Designing a minibinder for a DUF721 domain

A tryptophan sits beside a proline in a loop at the edge of this site, which also spans a helix and several strands. The target is a DUF721 domain-containing protein from Wenzhouxiangella, and the binder is a helical protein of 82 residues. Every structure and outcome here is a computed prediction, with no measured affinity behind it.

Target sequence: MKQGAEKLPIDIVAGSNPLQRLVRAQRVFEALDAKIQPALSQAVRGRIRVACVDGETLVLAADSPVWASRARLEADHALEIARTVWPEALTKVRVIVATGSG

Starting binder: MRSRIRRYWEEARSLTFEEIMEILERIEERVEGAGPEEVEFLGRALFNLEQIMDYLDDFTPEEKERIRRAYRRVRRRVRARQ

Predicted complex (target, then binder):
Amino acid sequence: MKQGAEKLPIDIVAGSNPLQRLVRAQRVFEALDAKIQPALSQAVRGRIRVACVDGETLVLAADSPVWASRARLEADHALEIARTVWPEALTKVRVIVATGSG
Amino acid sequence: MRSRIRRYWEEARSLTFEEIMEILERIEERVEGAGPEEVEFLGRALFNLEQIMDYLDDFTPEEKERIRRAYRRVRRRVRARQ
């Protein structure tokens, strides 16, 4: 007989409401990212991702300065896709370099 | 759809200093005995917290320094397990 979840990252957040809230926000950004990735050229796909939304700015994180430079060529297109999903106004996009990201 | 996205984001933007410190403590506690999948998950949560900290700016300079110090400590422990 089977009890509980099958093995879940979810159990790692149990008992902490703030951590659960952070994880739910993470899922929001992951969902936004999933809408954007198909619109990126294959060369940059998977090398950048949505980091967050800061006010009216979509923030994209790239794996390295080289990838950030490439991503800036496609950033406006990513912003247009994000505007179709995000519930508030987005007017700017910014690409940062994420250190230590996996 | 769009209302769910707005709700979740608003919940994250409302994190208080004490809640951020709790998040960092919980990650630090859980990484010590975690398996590889759990370590990866906790690392992503920590990265996500870093990304949103810039607009969580209702904190005093003292609170910001405490958050940074705790964040650096926890990041070091998570990286040691990766």
């Amino acid at each position: 007989m089977k009890q509980g979840a099958e093995k879940l990252p979810i159990d790692i957040v149990a008992g902490s409401n703030p951590l659960q809230r952070l994880v739910r926000a993470q899922r929001v950004f992951e969902a936004l990212d999933a809408k954007i990735q198909p619109a990126l050229s294959q060369a940059v796909r998977g090398r950048i991702r949505v980091a967050c939304v800061d006010g009216e700015t979509l923030v994209l994180a790239a794996d390295s300065p080289v990838w950030a430079s490439r991503a800036r060529l496609e950033a406006d297109h990513a912003l247009e896709i994000a505007r179709t999903v995000w519930p508030e106004a987005l007017t700017k996009v910014r690409v940062i370099v994420a250190t230590g990201s996996g | 759809m769009r209302s769910r996205i707005r709700r979740y984001w608003e919940e994250a933007r409302s994190l208080t200093f004490e809640e951020i410190m709790e998040i960092l403590e919980r990650i630090e506690e859980r990484v010590e005995g975690a398996g590889p999948e759990e370590v990866e998950f906790l690392g992503r949560a920590l990265f996500n917290l870093e990304q949103i900290m810039d607009y969580l700016d209702d904190f005093t300079p003292e609170e910001k320094e405490r958050i940074r110090r705790a964040y650096r400590r926890v990041r070091r422990r998570v990286r040691a397990r990766q």

Each variant makes swaps in the binder and is compared with the baseline, the best design up to that point.

1. Problem: What does R6E+Q51I do to the starting design? Solution: It is expected to enhance affinity and becomes the baseline. In helix 3, Q51 lay against target A51, and isoleucine also reaches target C52, plausibly a better match for this nonpolar strand surface. In helix 1, position 6 trades a hydrogen bond to the backbone of target P87 for a place beside target E88, an unlikely benefit given their like charges.

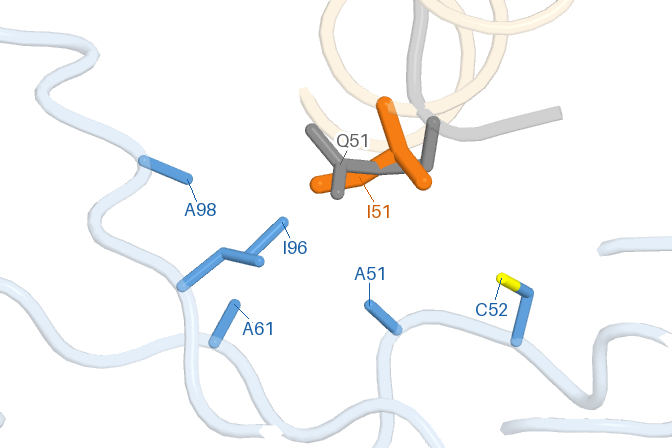
Q51I near target A51 and C52, with the old side chain gray, the new one orange and target residues blue. These views use one predicted model apiece and draw its polar contacts as dashes; the discussion ignores those that don't recur across predictions.

2. Problem: How does A12V+E22R fare? Solution: The modelled interaction gets much weaker, and no reliable pose emerges. Binder A12 only grazed target R21 and A25, while binder E22 hydrogen-bonded to target S16 and rested on P18. Valine may crowd the helix, or arginine may sit badly near target R21.

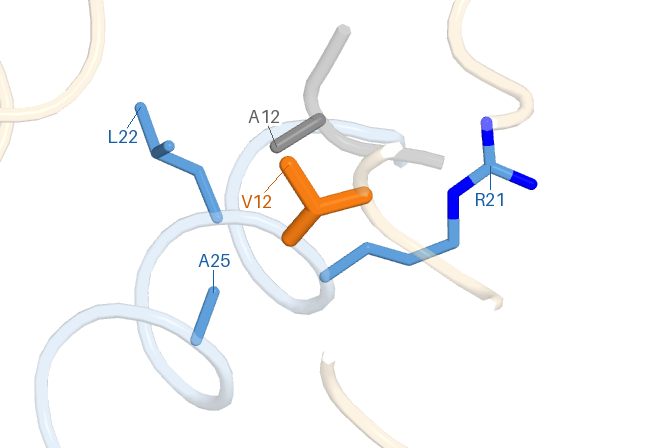
A12V beside target R21, L22 and A25.

3. Problem: What follows from G43E+A45L+R75K? Solution: The set is predicted to be helpful and is carried forward. Position 43, previously without a steady partner, forms a salt bridge with target R49. Leucine 45 settles on target L19 and L22, where alanine hardly reached the helix, and lysine 75 meets target G100. Charge pairing and fuller nonpolar packing could both contribute.

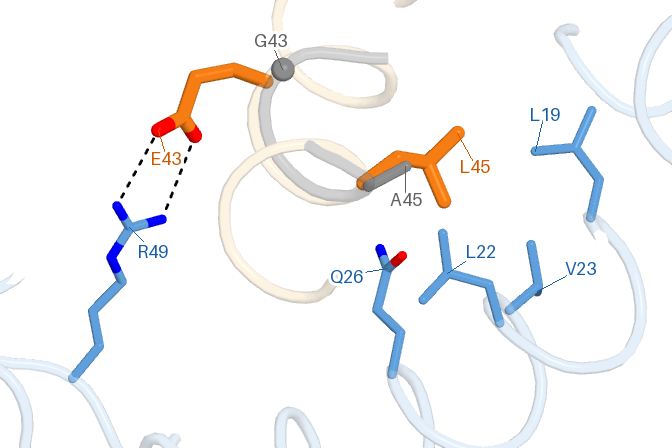
A45L and G43E with target L19, L22 and R49.

4. Problem: What is the effect of Y8L+L49A? Solution: It is expected to reduce affinity sharply, leaving the binder's placement uncertain. Binder Y8 covered target R24 and V28, whereas binder L49 only brushed target L22. Shrinking both may remove support at the interface or within the binder.

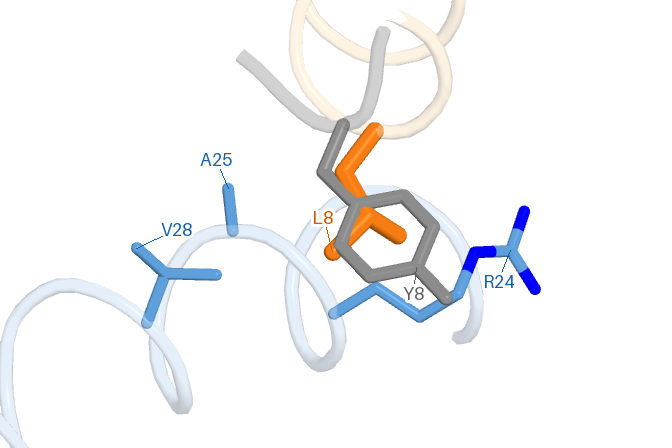
Y8L, overlaid on the earlier design's pose, near target R24, A25 and V28.

5. Problem: How does Y8E+E11Q compare? Solution: The pair is predicted to be very harmful. Glutamate 8 still touches target R24 and V28, but puts a charge beside the valine. Neutral glutamine 11 keeps the backbone hydrogen bond to target R21 and gives up the salt bridge with R24. Binder bridges to target R49 and E30 also disappear, so lost charge pairing may matter.

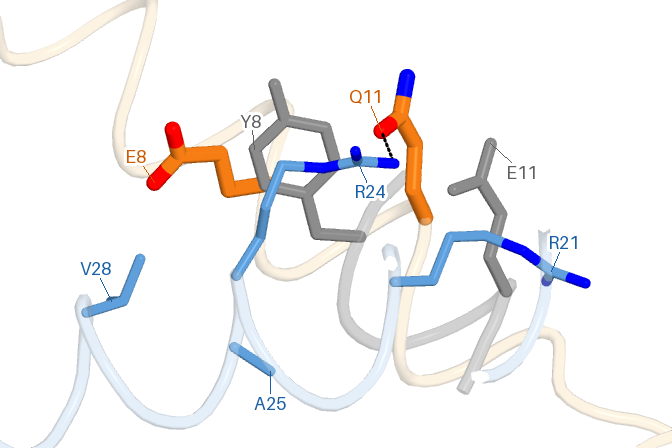
Y8E and E11Q facing target R21, R24 and V28.

6. Problem: What happens with R2Y+Y8S? Solution: The modelled interaction gets weaker. Position 2 stays at the fringe, near target P87, with either side chain. Serine 8 retains target R24 but falls short of V28, perhaps leaving that nonpolar spot too exposed.

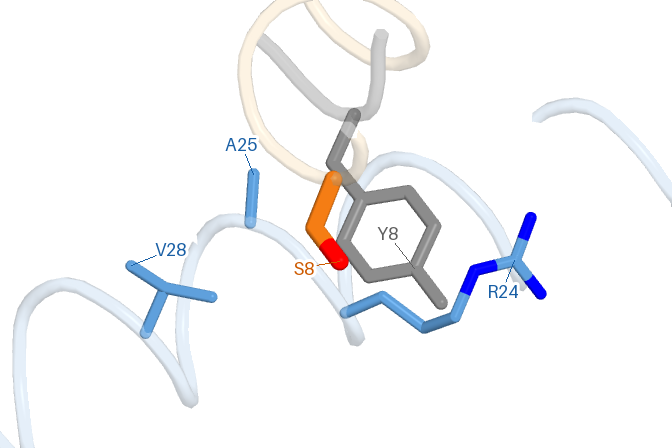
Y8S next to target R24, A25 and V28.

7. Problem: What about Y8S+E19Q+F47L? Solution: A large drop in affinity is expected, with no dependable pose. Besides shortening position 8, the variant neutralizes binder E19, which paired with target R21. It also removes the ring of binder F47, which lay across target R49, A51 and A61. Any of these could be costly.

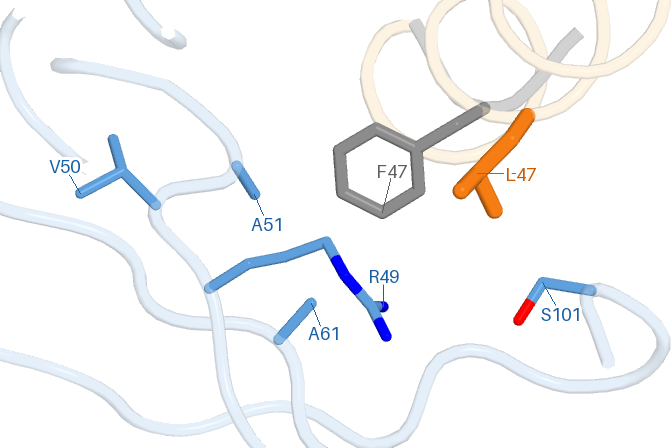
F47L by target R49, A51 and A61.

8. Problem: Where does E19L+R44S lead? Solution: It is predicted to be severely harmful, and the model cannot place the binder confidently. Both swaps remove a charge used in a salt bridge: binder E19 with target R21, and binder R44 with target E30. Their separate costs are unknown.

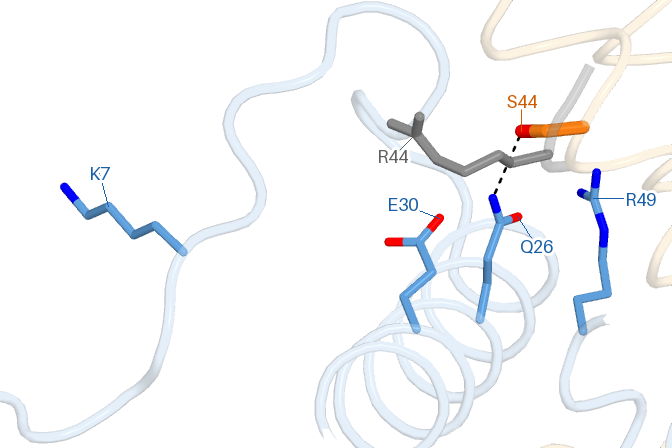
R44S near target Q26, E30 and R49.

9. Problem: What comes of E19K+R26M? Solution: The modelled interaction gets far weaker and the pose becomes unreliable. Lysine 19 would bring a positive charge toward target R21. Methionine cannot reproduce the side-chain hydrogen bonding of binder R26, which bonded to the backbone of target I12 and lay along S16 and L19.

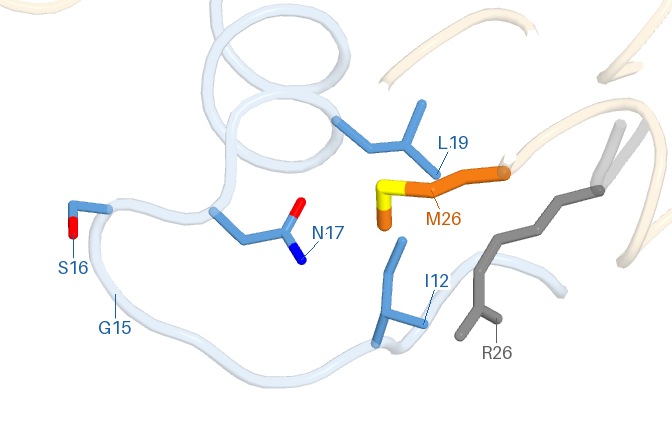
R26M alongside target I12, S16 and L19.

10. Problem: How does the binder respond to E11V+F41N? Solution: Affinity is expected to fall steeply, and no convincing complex forms. Valine cannot replace the salt bridge from binder E11 to target R24. Asparagine offers less nonpolar surface than binder F41, which rested on target P9 and V13.

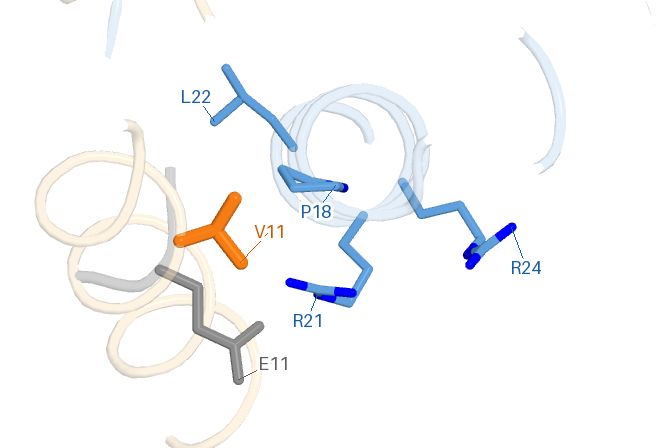
E11V near target P18, R21 and R24.

11. Problem: What does E38I+F47V change? Solution: It is predicted to be highly harmful. Position 38 shifts from target P9 to L8, and binder F41 loses target P9 and V13. Valine 47 touches target A98 instead of R49, A51 and A61, suggesting that it is too short for the patch the ring covered.

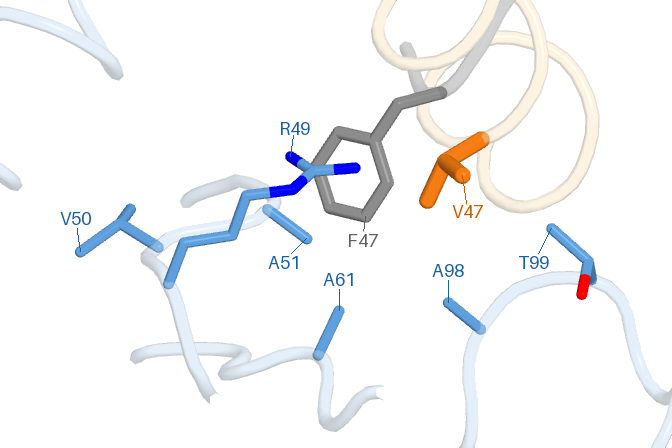
F47V with target R49, A51, A61 and A98.

12. Problem: What results from E19Y+Y55R? Solution: The modelled interaction weakens greatly, with no trustworthy pose. Binder Y55 lay on target C52 and D54, and arginine replaces its ring with a flexible, charged chain. Position 19 again loses its acid, supporting the inference that pairing with target R21 matters, though it never changes alone.

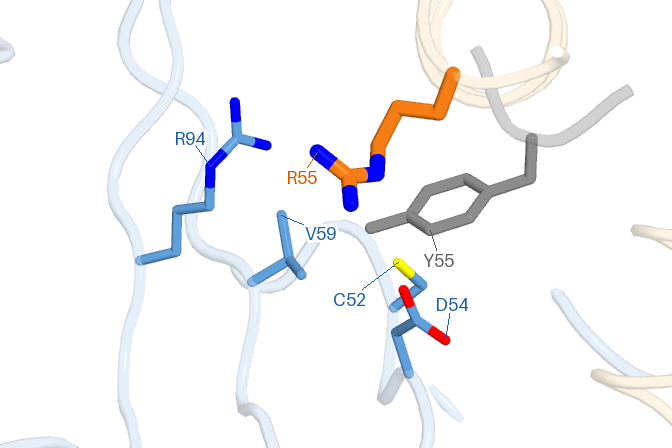
Y55R beside target C52, D54, V59 and R94.

13. Problem: How does R44G+N48L turn out? Solution: It is expected to enhance affinity and becomes the new baseline. Binder N48 touched target Q26, while leucine there nestles among target L22, A25, Q26 and F29. Binder L45 also gains target V23 and Q26. This largely nonpolar packing probably outweighs the salt bridge to target E30 that glycine 44 gives up.

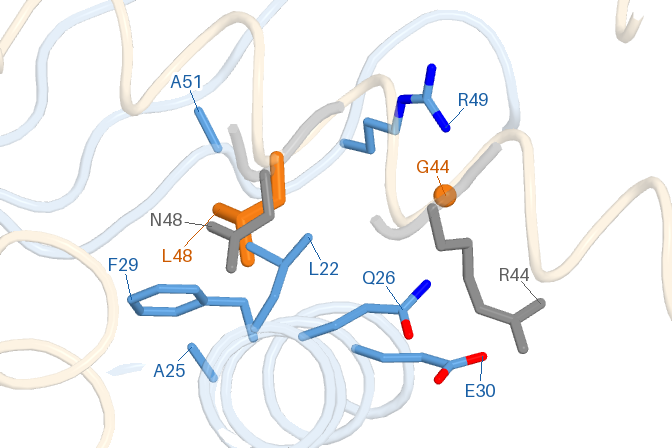
N48L and R44G with target L22, A25, Q26, F29 and E30.

14. Problem: What is the outcome of Y8F+F47Y? Solution: The pair is predicted to be strongly harmful. Position 8 keeps target R24 and V28 without its hydroxyl. Tyrosine 47 keeps target R49 but trades A51 and A61 for A98, and binder E43 loses its bridge to target R49. The added hydroxyl may push the ring off its nonpolar seat.

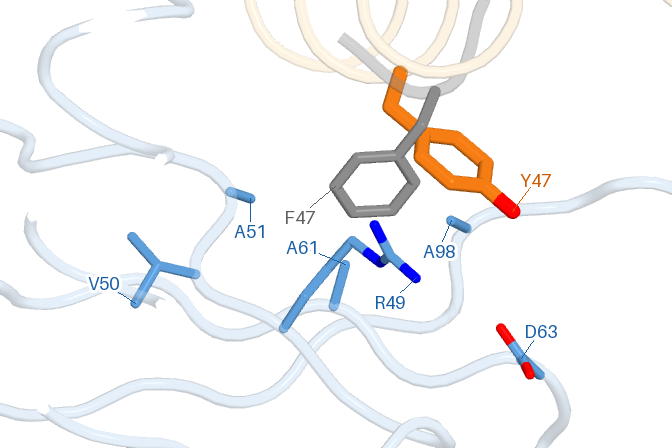
F47Y near target R49, A51, A61 and A98.

15. Problem: How does F47I+L49D perform? Solution: The modelled interaction gets much weaker. Isoleucine 47 likewise leaves target A51 and A61 for A98, suggesting that shape matters here as well as hydrophobicity. Aspartate 49 scarcely meets target L22, which the leucine lay against, and brings charge to a greasy surface.

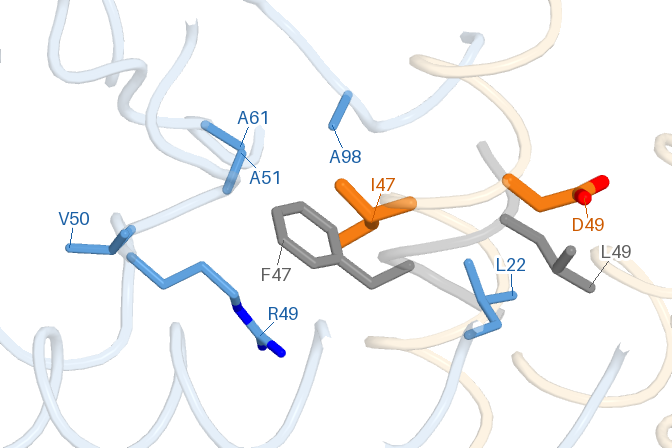
F47I and L49D with target L22, R49, A51 and A61.

16. Problem: What does I52G+R68L bring? Solution: It is expected to reduce affinity greatly. Binder I52 only skimmed target L22, and position 68 has no steady partner before or after. Binder Y55 loses target C52, but the contacts explain little. Glycine at 52 may destabilize helix 3.

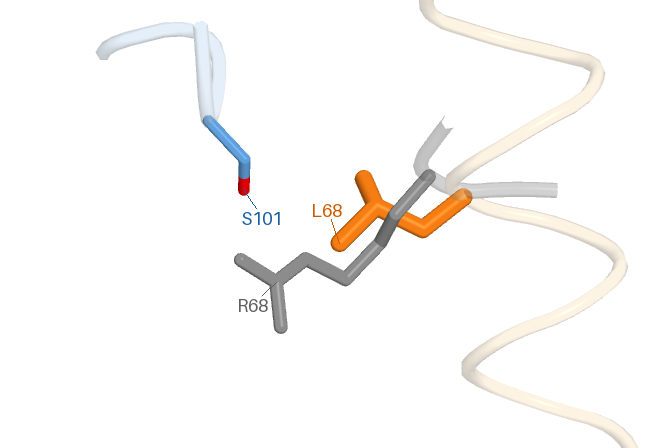
R68L with target S101.

17. Problem: What happens with I5P+F41R? Solution: The modelled interaction gets stronger, and both swaps are kept. Proline 5 holds on to target W86 and P87 but releases V28. Position 41 leaves its packing on target V23 and Q26 and puts arginine near the like-charged target R27. Neither explains the gain, though a new salt bridge from binder R13 to target D54 may help.

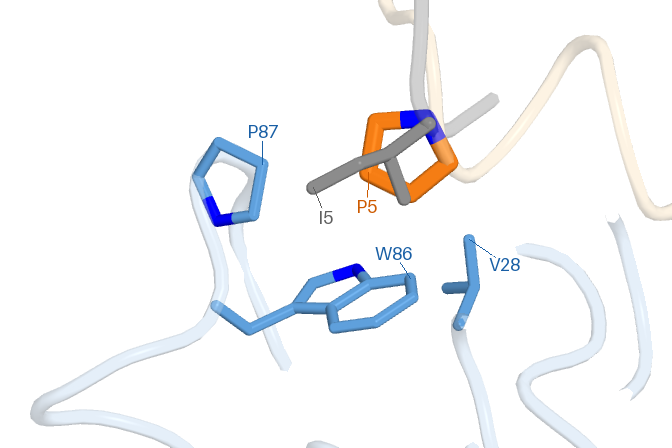
I5P beside target V28, W86 and P87.

18. Problem: How does Y8N+I23V fare? Solution: It is predicted to be helpful and takes over as the baseline. Asparagine 8 keeps target R24 and V28 while losing A25, so a ring is not essential there. Valine 23 keeps target P18 and L19 but not L22. Binder W9 regains a hydrogen bond to the backbone of target V53, and binder L15 meets target R21, so smaller side chains may let their neighbors settle.

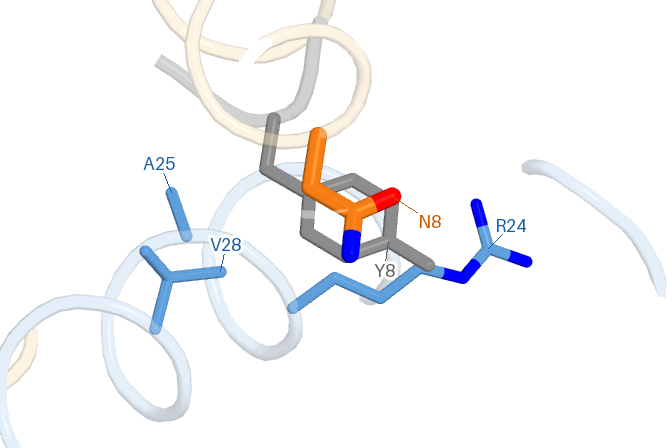
Y8N by target R24, A25 and V28.

19. Problem: What is the effect of E6R+R13N+Y55L? Solution: A large loss of affinity is expected, so the baseline stands. Arginine 6 loses touch with target P87 and E88, and asparagine 13 drops the salt bridge to target D54. Leucine 55 leaves target V59 and I96, where the tyrosine rested, and only skirts C52, D54 and R94. Weakened anchoring on the strands is a plausible cause.

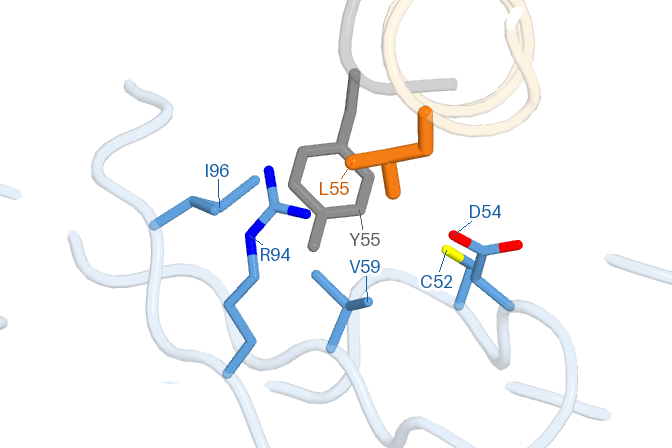
Y55L with target C52, D54, V59, R94 and I96.

The best design is variant 18, which carries R6E+Q51I, G43E+A45L+R75K, R44G+N48L, I5P+F41R and Y8N+I23V. It is predicted to bind far better than the start, with a confidently modelled interface.

Final binder: MRSRPERNWEEARSLTFEEIMEVLERIEERVEGAGPEEVERLEGLLFLLEIIMDYLDDFTPEEKERIRRAYRRVKRRVRARQ

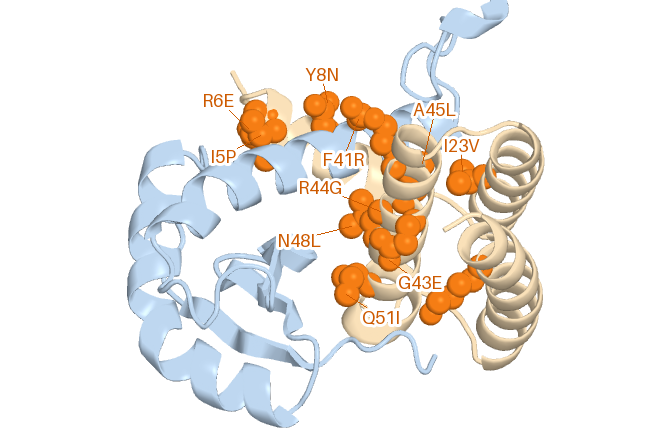
The final complex, with the target pale blue, the binder pale orange and side chains that differ from the start as orange spheres.

What does this target want from a binder? Since no swap is tested alone, the answer rests on patterns. The predictions favor a nonpolar center, with binder leucines 45, 48 and 49 around target L22, and binder V23 on target P18 and L19. On the strands they favor phenylalanine at binder position 47, isoleucine at 51 and tyrosine at 55. Binder W9 links target F29 to C52 and V53, while binder P5 meets target W86 and P87.

Around that center they favor complementary charges: binder E11, E19 and E43 opposite target R24, R21 and R49, and binder R13 opposite target D54. Binder position 8 accepts tyrosine or asparagine, although variants with other residues there fare worse. The predictions argue against removing the acids at binder positions 11 and 19, replacing F47 or Y55, shrinking or charging L49, and putting glycine at 52.